User: The target is TonB from Flavobacterium, possibly just one domain of it.

Target sequence: MIKKMLFVLALILKANISWSQEITVTKEEVIKEEIVPFPVLEDVPVFPGCEEEARNKKLTCFQEKLSEHISKNFNYPKEARKKKIQGRVSVIFVINAEGKIEIISTKVPEGCELLETEAIRIISLLPKMEPGKFRGETVSTKYLQPIIFNLK

Starting minibinder: DFKKRIIKALIKEVKKQLDDDIEDKLTLFSQMLLQYVNKNELDLSPDEKMEILDRFKEAIEAE

Predicted complex (target, then binder):
Amino acid sequence: MIKKMLFVLALILKANISWSQEITVTKEEVIKEEIVPFPVLEDVPVFPGCEEEARNKKLTCFQEKLSEHISKNFNYPKEARKKKIQGRVSVIFVINAEGKIEIISTKVPEGCELLETEAIRIISLLPKMEPGKFRGETVSTKYLQPIIFNLK
Amino acid sequence: DFKKRIIKALIKEVKKQLDDDIEDKLTLFSQMLLQYVNKNELDLSPDEKMEILDRFKEAIEAE
Repeated sequence: MIKKMLFVLALILKANISWSQEITVTKEEVIKEEIVPFPVLEDVPVFPGCEEEARNKKLTCFQEKLSEHISKNFNYPKEARKKKIQGRVSVIFVINAEGKIEIISTKVPEGCELLETEAIRIISLLPKMEPGKFRGETVSTKYLQPIIFNLK
Repeated sequence: DFKKRIIKALIKEVKKQLDDDIEDKLTLFSQMLLQYVNKNELDLSPDEKMEILDRFKEAIEAE
């Protein structure tokens, strides 16, 4: 066991340093072997159709293509429409290191359970993408997408 | 000061959309930060972006 780590605790007199020890370990794990936050990626995931965009435009392209995908595949569930159920369903998914879409969870407002299946279906139809990269390494990235169900 | 203004503005917007899990708030915040940076053509390094994320995390954990 690493006994010398106890000597670092003596430096916590710098205030807020105990958290720094945890952050150092967590940062290394998050960056190399787990999900990397979207803004720190050197290359964001590439949505099909965005391959020729300049590097600094690929995110805008990704967001535009995702919005188009949602719009094209959107079907208001019949039962929800009849009951006038409206809401925002957020789908949390990962674009893994192979570029595949994995749905992690949803945020469904109370009373909007009928909207969840449609939100999941829309995201499950997303195509495989080029994965994101950080420090030259292919990494997984997590994305939260709100899907708005409004009746006009 | 600049970073503080970004964090303050985006915290308000994130809280409008999400009311719960800190990890989901962090995910949404990071997406909004990148959109803000791109829209305003800010030249932030990856380290600077990570610092902003860390400060956001600290801010929402203090609540």

What is the site like?

Reply: It spans a helical patch around Phe38, Pro39 and Val40, nearby loops, and strands bearing Arg88, Lys107, Tyr143 and Leu144. All structures here are modeled, so every binding effect is a prediction, not a measurement.

User: What do the binder mutations p.Asp20Arg, p.Asp21Glu and p.Lys49Val do together?

Reply: The starting binder has no reliable placement, so contacts are unknown for loop residues Asp20 and Asp21 and for Lys49 in helix 3. The combination is predicted to diminish binding. Placement stays uncertain, offering no explanation, and the start remains the baseline.

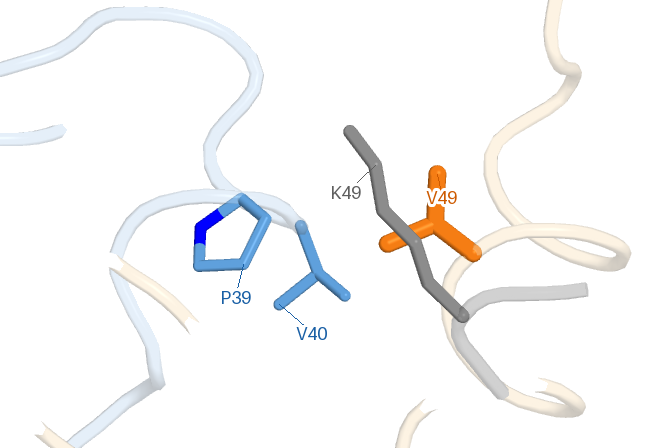
p.Lys49Val near target Pro39 and Val40, with the old binder overlaid on the new pose (old side chain gray, new orange, target blue). Throughout, dashed lines are the polar contacts of just the one model drawn; the text follows the consensus of the predictions, so the two can differ.

User: And p.Lys49Tyr alone?

Reply: Lys49 has no known partners, and this mutation is predicted to be neutral. The binder still cannot be placed reliably, so the baseline stands.

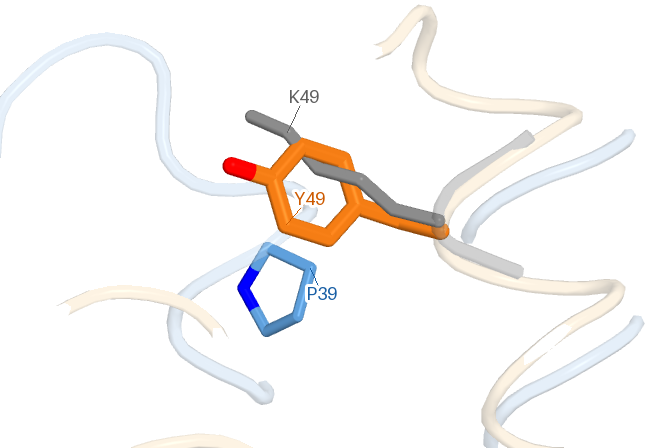
p.Lys49Tyr near target Pro39, with the old binder overlaid on the new pose.

User: What about p.Asp24Ala, in helix 2?

Reply: Asp24 likewise has no assignable contacts. The mutation is predicted to boost binding greatly, and this design becomes the baseline. The binder now adopts a defined position, with Ala24 against target Lys107. A small, nonpolar side chain probably fits there without the cost of burying a carboxylate.

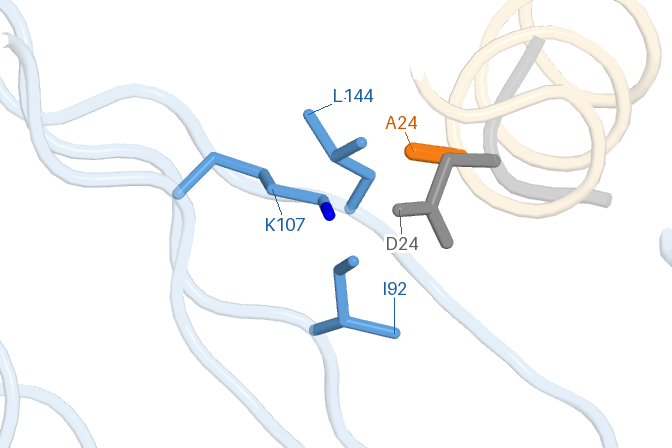
p.Asp24Ala with target Ile92, Lys107 and Leu144.

User: How does p.Gln31Asn fare on that baseline?

Reply: Gln31, in helix 2, contacts target Tyr143 and Leu144 and hydrogen-bonds to the Leu144 backbone. Shortening it is predicted to be deleterious, so glutamine stays. Asn31 keeps the hydrogen bond and Tyr143, but both it and binder Leu18 lose their packing against Leu144, which may explain the drop.

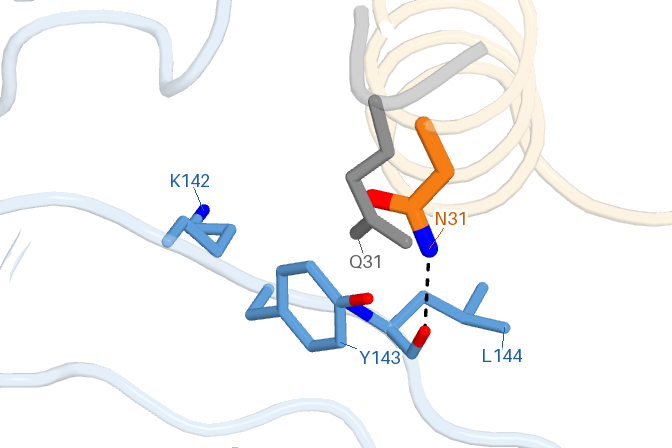
p.Gln31Asn with target Lys142, Tyr143 and Leu144.

User: Suppose p.Gln17Trp, p.Leu34Phe and p.Lys49Trp come together?

Reply: Gln17, in helix 1, grazes target Arg88 and Pro146. Leu34, in helix 2, meets target Phe38, Pro39 and Leu59. Lys49 lies against target Pro39 and Val40, hydrogen-bonding to the Pro39 backbone. This design is expected to be a far weaker binder and is dropped. Its placement becomes uncertain, perhaps from aromatic crowding, though no single mutation can be blamed.

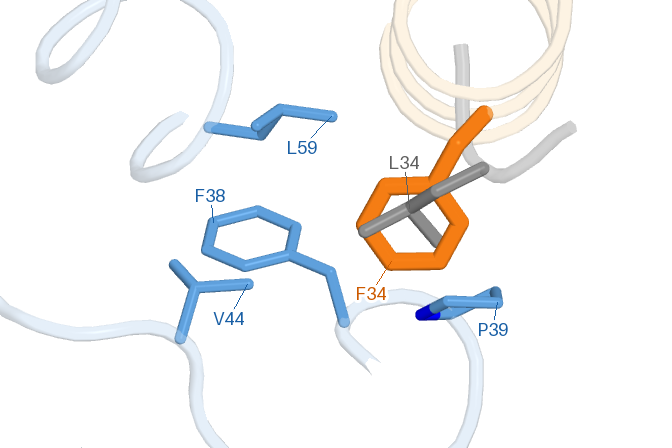
p.Leu34Phe overlaid on the earlier pose, near target Phe38, Pro39 and Leu59.

User: What about p.Ala24Tyr, p.Thr27Lys and p.Gln35Ser, all in helix 2?

Reply: Ala24 touches target Lys107, Thr27 lies along target Lys142, Tyr143 and Leu144, and Gln35 hydrogen-bonds to target Gln63. The trio is predicted to diminish binding sharply, so the baseline holds. No dependable arrangement emerges. Added bulk and positive charge near the target's lysines may both contribute.

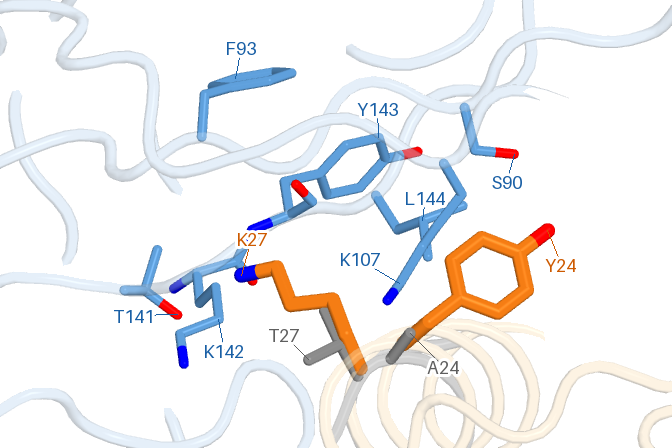
p.Ala24Tyr and p.Thr27Lys overlaid on the earlier pose, near target Lys107, Lys142, Tyr143 and Leu144.

User: And p.Ala24Tyr by itself?

Reply: Replacing the alanine beside target Lys107 is predicted to be deleterious, so Ala24 stays. Tyr24 reaches target Lys107 and Leu144, but the binder shifts. Its Leu18, Thr27 and Leu33 lose target Leu144, Tyr143 and Pro39, respectively, while its Asp47 gains a salt bridge to target Arg135. The ring seems too large for the original fit.

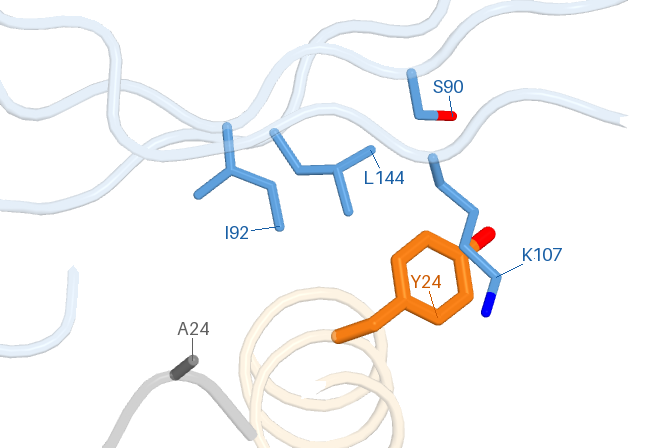
p.Ala24Tyr near target Lys107 and Leu144, with the old binder overlaid on the new pose.

User: What happens with p.Gln17Glu, p.Gln35Glu and p.Met50Phe?

Reply: Gln17 skims target Arg88 and Pro146, Gln35 hydrogen-bonds to target Gln63, and Met50, in helix 3, covers target Pro37 and Val40. The set is predicted to be neutral and is not kept. Glu17 forms a salt bridge with Arg88, while Glu35 and Phe50 retain the old contacts. The cost of stripping water from the charges may offset the bridge.

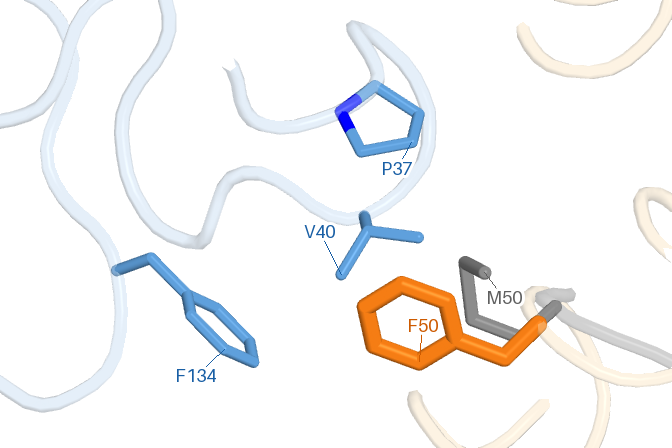
p.Met50Phe with target Pro37, Val40 and Phe134.

User: How about p.Ser30Gly?

Reply: Ser30, in helix 2, rests against target Pro39. Removing its side chain is predicted to be beneficial, and Gly30 joins the baseline. Glycine only brushes Pro39, while binder Gln17 settles against target Arg88. Less bulk may let the helix seat better, despite glycine's usual cost to helix stability.

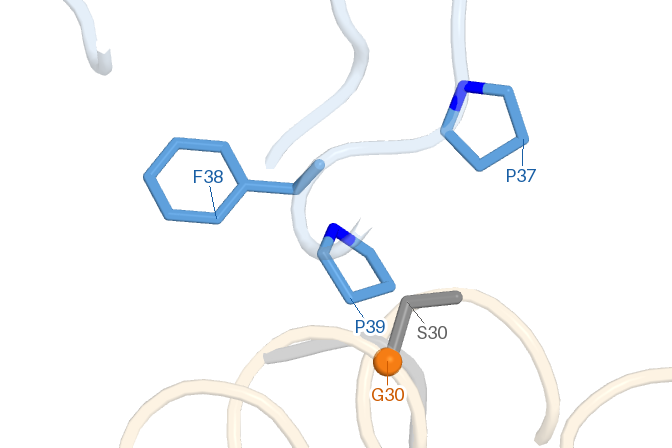
p.Ser30Gly with target Pro37, Phe38 and Pro39.

User: What does p.Gln17Tyr do?

Reply: Gln17 now leans on target Arg88 and hydrogen-bonds to it. The design is expected to bind about equally well, so glutamine stays. Tyr17 contacts target Arg88 and Pro146 without that bond, and binder Glu23 gains a salt bridge to target Lys142. Gains and losses plausibly cancel.

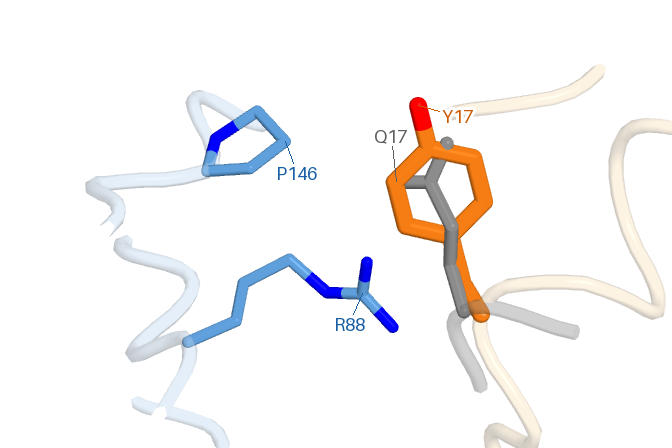
p.Gln17Tyr with target Arg88 and Pro146.

User: And p.Gln17Phe, p.Gln31Asn and p.Lys49Tyr together?

Reply: Each old residue hydrogen-bonds to the target: Gln17 to Arg88, Gln31 to the Leu144 backbone and Lys49 to the Pro39 backbone. The combination is predicted to be strongly deleterious and is discarded. Its contacts cannot be assigned. Asn31 may contribute, given its earlier result, but is not isolated here.

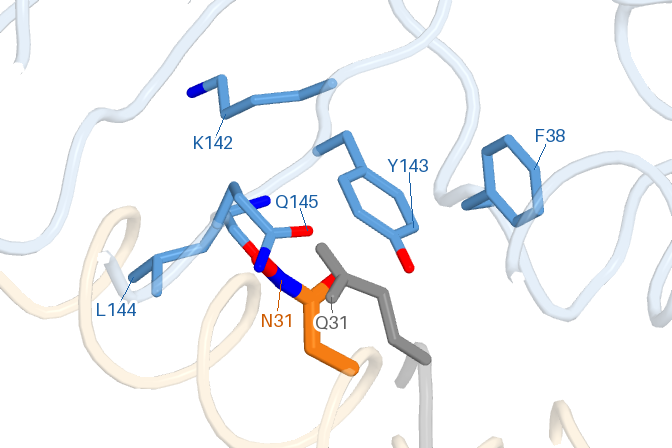
p.Gln31Asn with target Phe38, Tyr143, Leu144 and Gln145.

User: What about p.Lys49Leu?

Reply: Besides its hydrogen bond, Lys49 lies against target Pro39 and Val40. Leucine is predicted to boost binding and enters the baseline. Leu49 keeps only the Val40 contact, and may suit this nonpolar patch better than a charge does. The earlier replacements here came with other mutations or an unplaced binder, so they hardly test that idea.

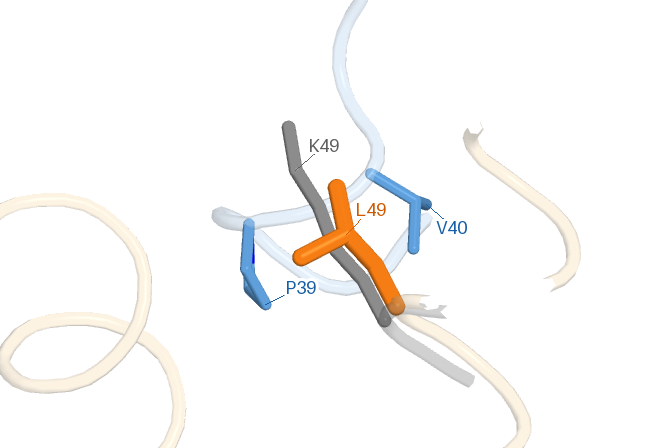
p.Lys49Leu with target Pro39 and Val40.

User: How does p.Gln31Asn behave in this background?

Reply: Gln31 touches target Phe38, Tyr143 and Leu144 and still makes its backbone hydrogen bond. The design is expected to be a much weaker binder, so the baseline stands. Asn31 retains only Tyr143 and the bond, and binder Leu18 loses target Leu144. The lost packing apparently outweighs new contacts from binder Asn38 and Asp47 to target Leu59 and Arg135, respectively.

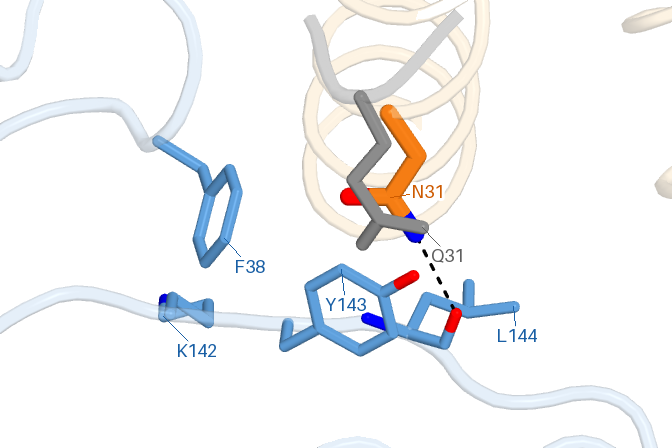
p.Gln31Asn with target Phe38, Lys142, Tyr143 and Leu144.

User: What do p.Gln17Trp, p.Leu28Phe and p.Gln31Glu do?

Reply: Gln17 engages target Arg88, Leu28 in helix 2 touches target Leu144, and Gln31 meets target Phe38, Tyr143 and Leu144. Together the mutations are predicted to diminish binding severely, and none is kept. The binder's position becomes unclear, possibly because of the larger rings or a partly buried charge.

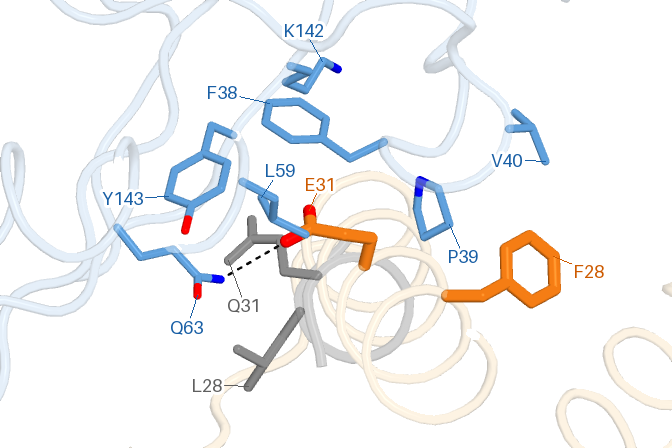
p.Gln31Glu and p.Leu28Phe with target Phe38, Pro39, Gln63 and Tyr143.

User: And p.Gln31Asn, p.Leu34Ala and p.Pro46Ala?

Reply: Gln31 has those same partners, Leu34 contacts target Phe38, Pro39 and Leu59, and Pro46, in helix 3, meets target Phe134. This design is expected to be a stronger binder and becomes the baseline. Asn31 keeps Tyr143 and the hydrogen bond, Ala34 keeps Phe38 and Pro39, and Ala46 keeps Phe134. Binder Leu18 again loses target Leu144, while binder Asn38 reaches target Leu59 and hydrogen-bonds to the target's Asn56 backbone. Since Asn31 alone is unfavorable, one or both alanines probably compensate, perhaps by letting helix 2 settle closer.

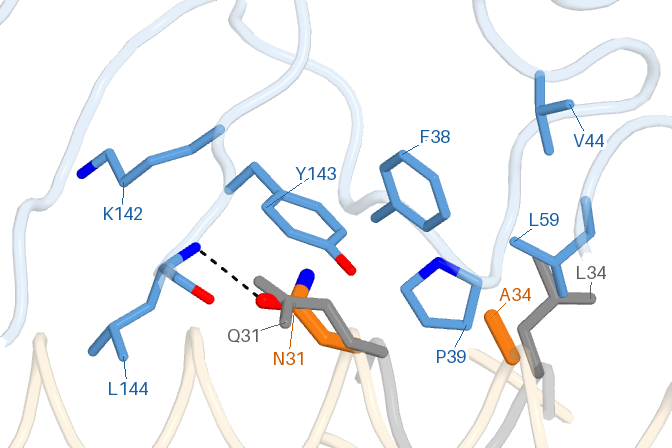
p.Gln31Asn and p.Leu34Ala with target Phe38, Pro39, Leu59, Tyr143 and Leu144.

User: How about p.Gly30Glu?

Reply: Gly30 makes only glancing contact with target Pro39. Glutamate is predicted to be highly deleterious, so glycine remains. Glu30 presses against target Pro37 and Pro39. Binder Glu23 and Asn38 gain contacts, but Gln17, Leu18 and Leu28 lose packing with target Arg88, Lys107 and Leu144, respectively. The longer side chain probably wedges into a tight spot.

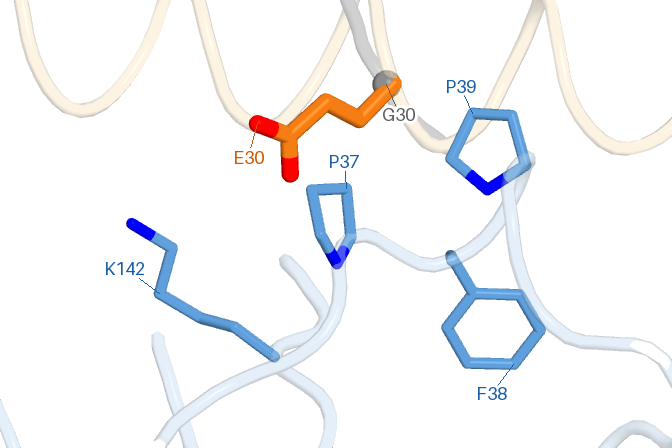
p.Gly30Glu with target Pro37, Phe38, Pro39 and Lys142.

User: What does p.Leu33Val do?

Reply: Leu33, in helix 2, sits against target Pro39. The mutation is predicted to diminish binding, so leucine stays. Val33 still touches Pro39, so the contacts do not explain the result. Valine's poorer helix-forming tendency might.

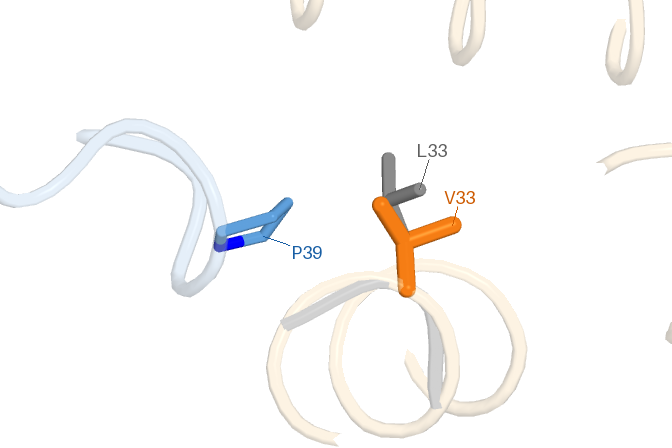
p.Leu33Val with target Pro39.

User: Which design is best overall?

Reply: The one carrying p.Asp24Ala, p.Ser30Gly, p.Gln31Asn, p.Leu34Ala, p.Pro46Ala and p.Lys49Leu. It is expected to be a far stronger binder than the start, and its interface is modeled with confidence.

Final sequence: DFKKRIIKALIKEVKKQLDDDIEAKLTLFGNMLAQYVNKNELDLSADELMEILDRFKEAIEAE

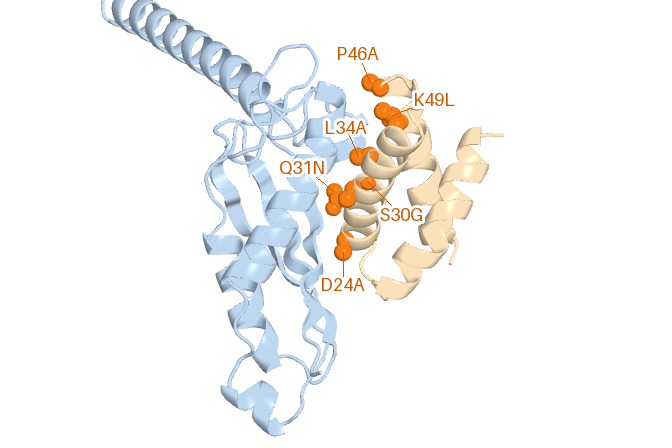
The final complex, with the target pale blue, the binder pale orange and side chains that differ from the start as orange spheres.

User: What does this target want from a binder?

Reply: The predictions favor a closely seated helix 2, with alanine at position 24 beside target Lys107 and glycine at 30 beside target Pro39. Binder Thr27, Leu28 and an amide at 31 meet the target strand around Tyr143 and Leu144, the amide hydrogen-bonding to its backbone. Binder Leu33 and Ala34 cover the target's Phe38 and Pro39 patch, and Asn38 reaches target Asn56 and Leu59.

On one flank, the models favor nonpolar side chains in helix 3, with Ala46, Leu49, Met50 and Leu53 covering target Phe134, Val40, Pro37 and Pro39. On the other, binder Gln17 engages target Arg88, though tyrosine is tolerated, while Leu18 and a salt-bridging Asp21 meet target Lys107.

The predictions disfavor bulk or charge at binder positions 24 and 30, valine at 33, and asparagine at 31 without the accompanying alanine pair. Designs adding several aromatic rings at once also fare poorly, and an extra salt bridge does not guarantee better predicted binding.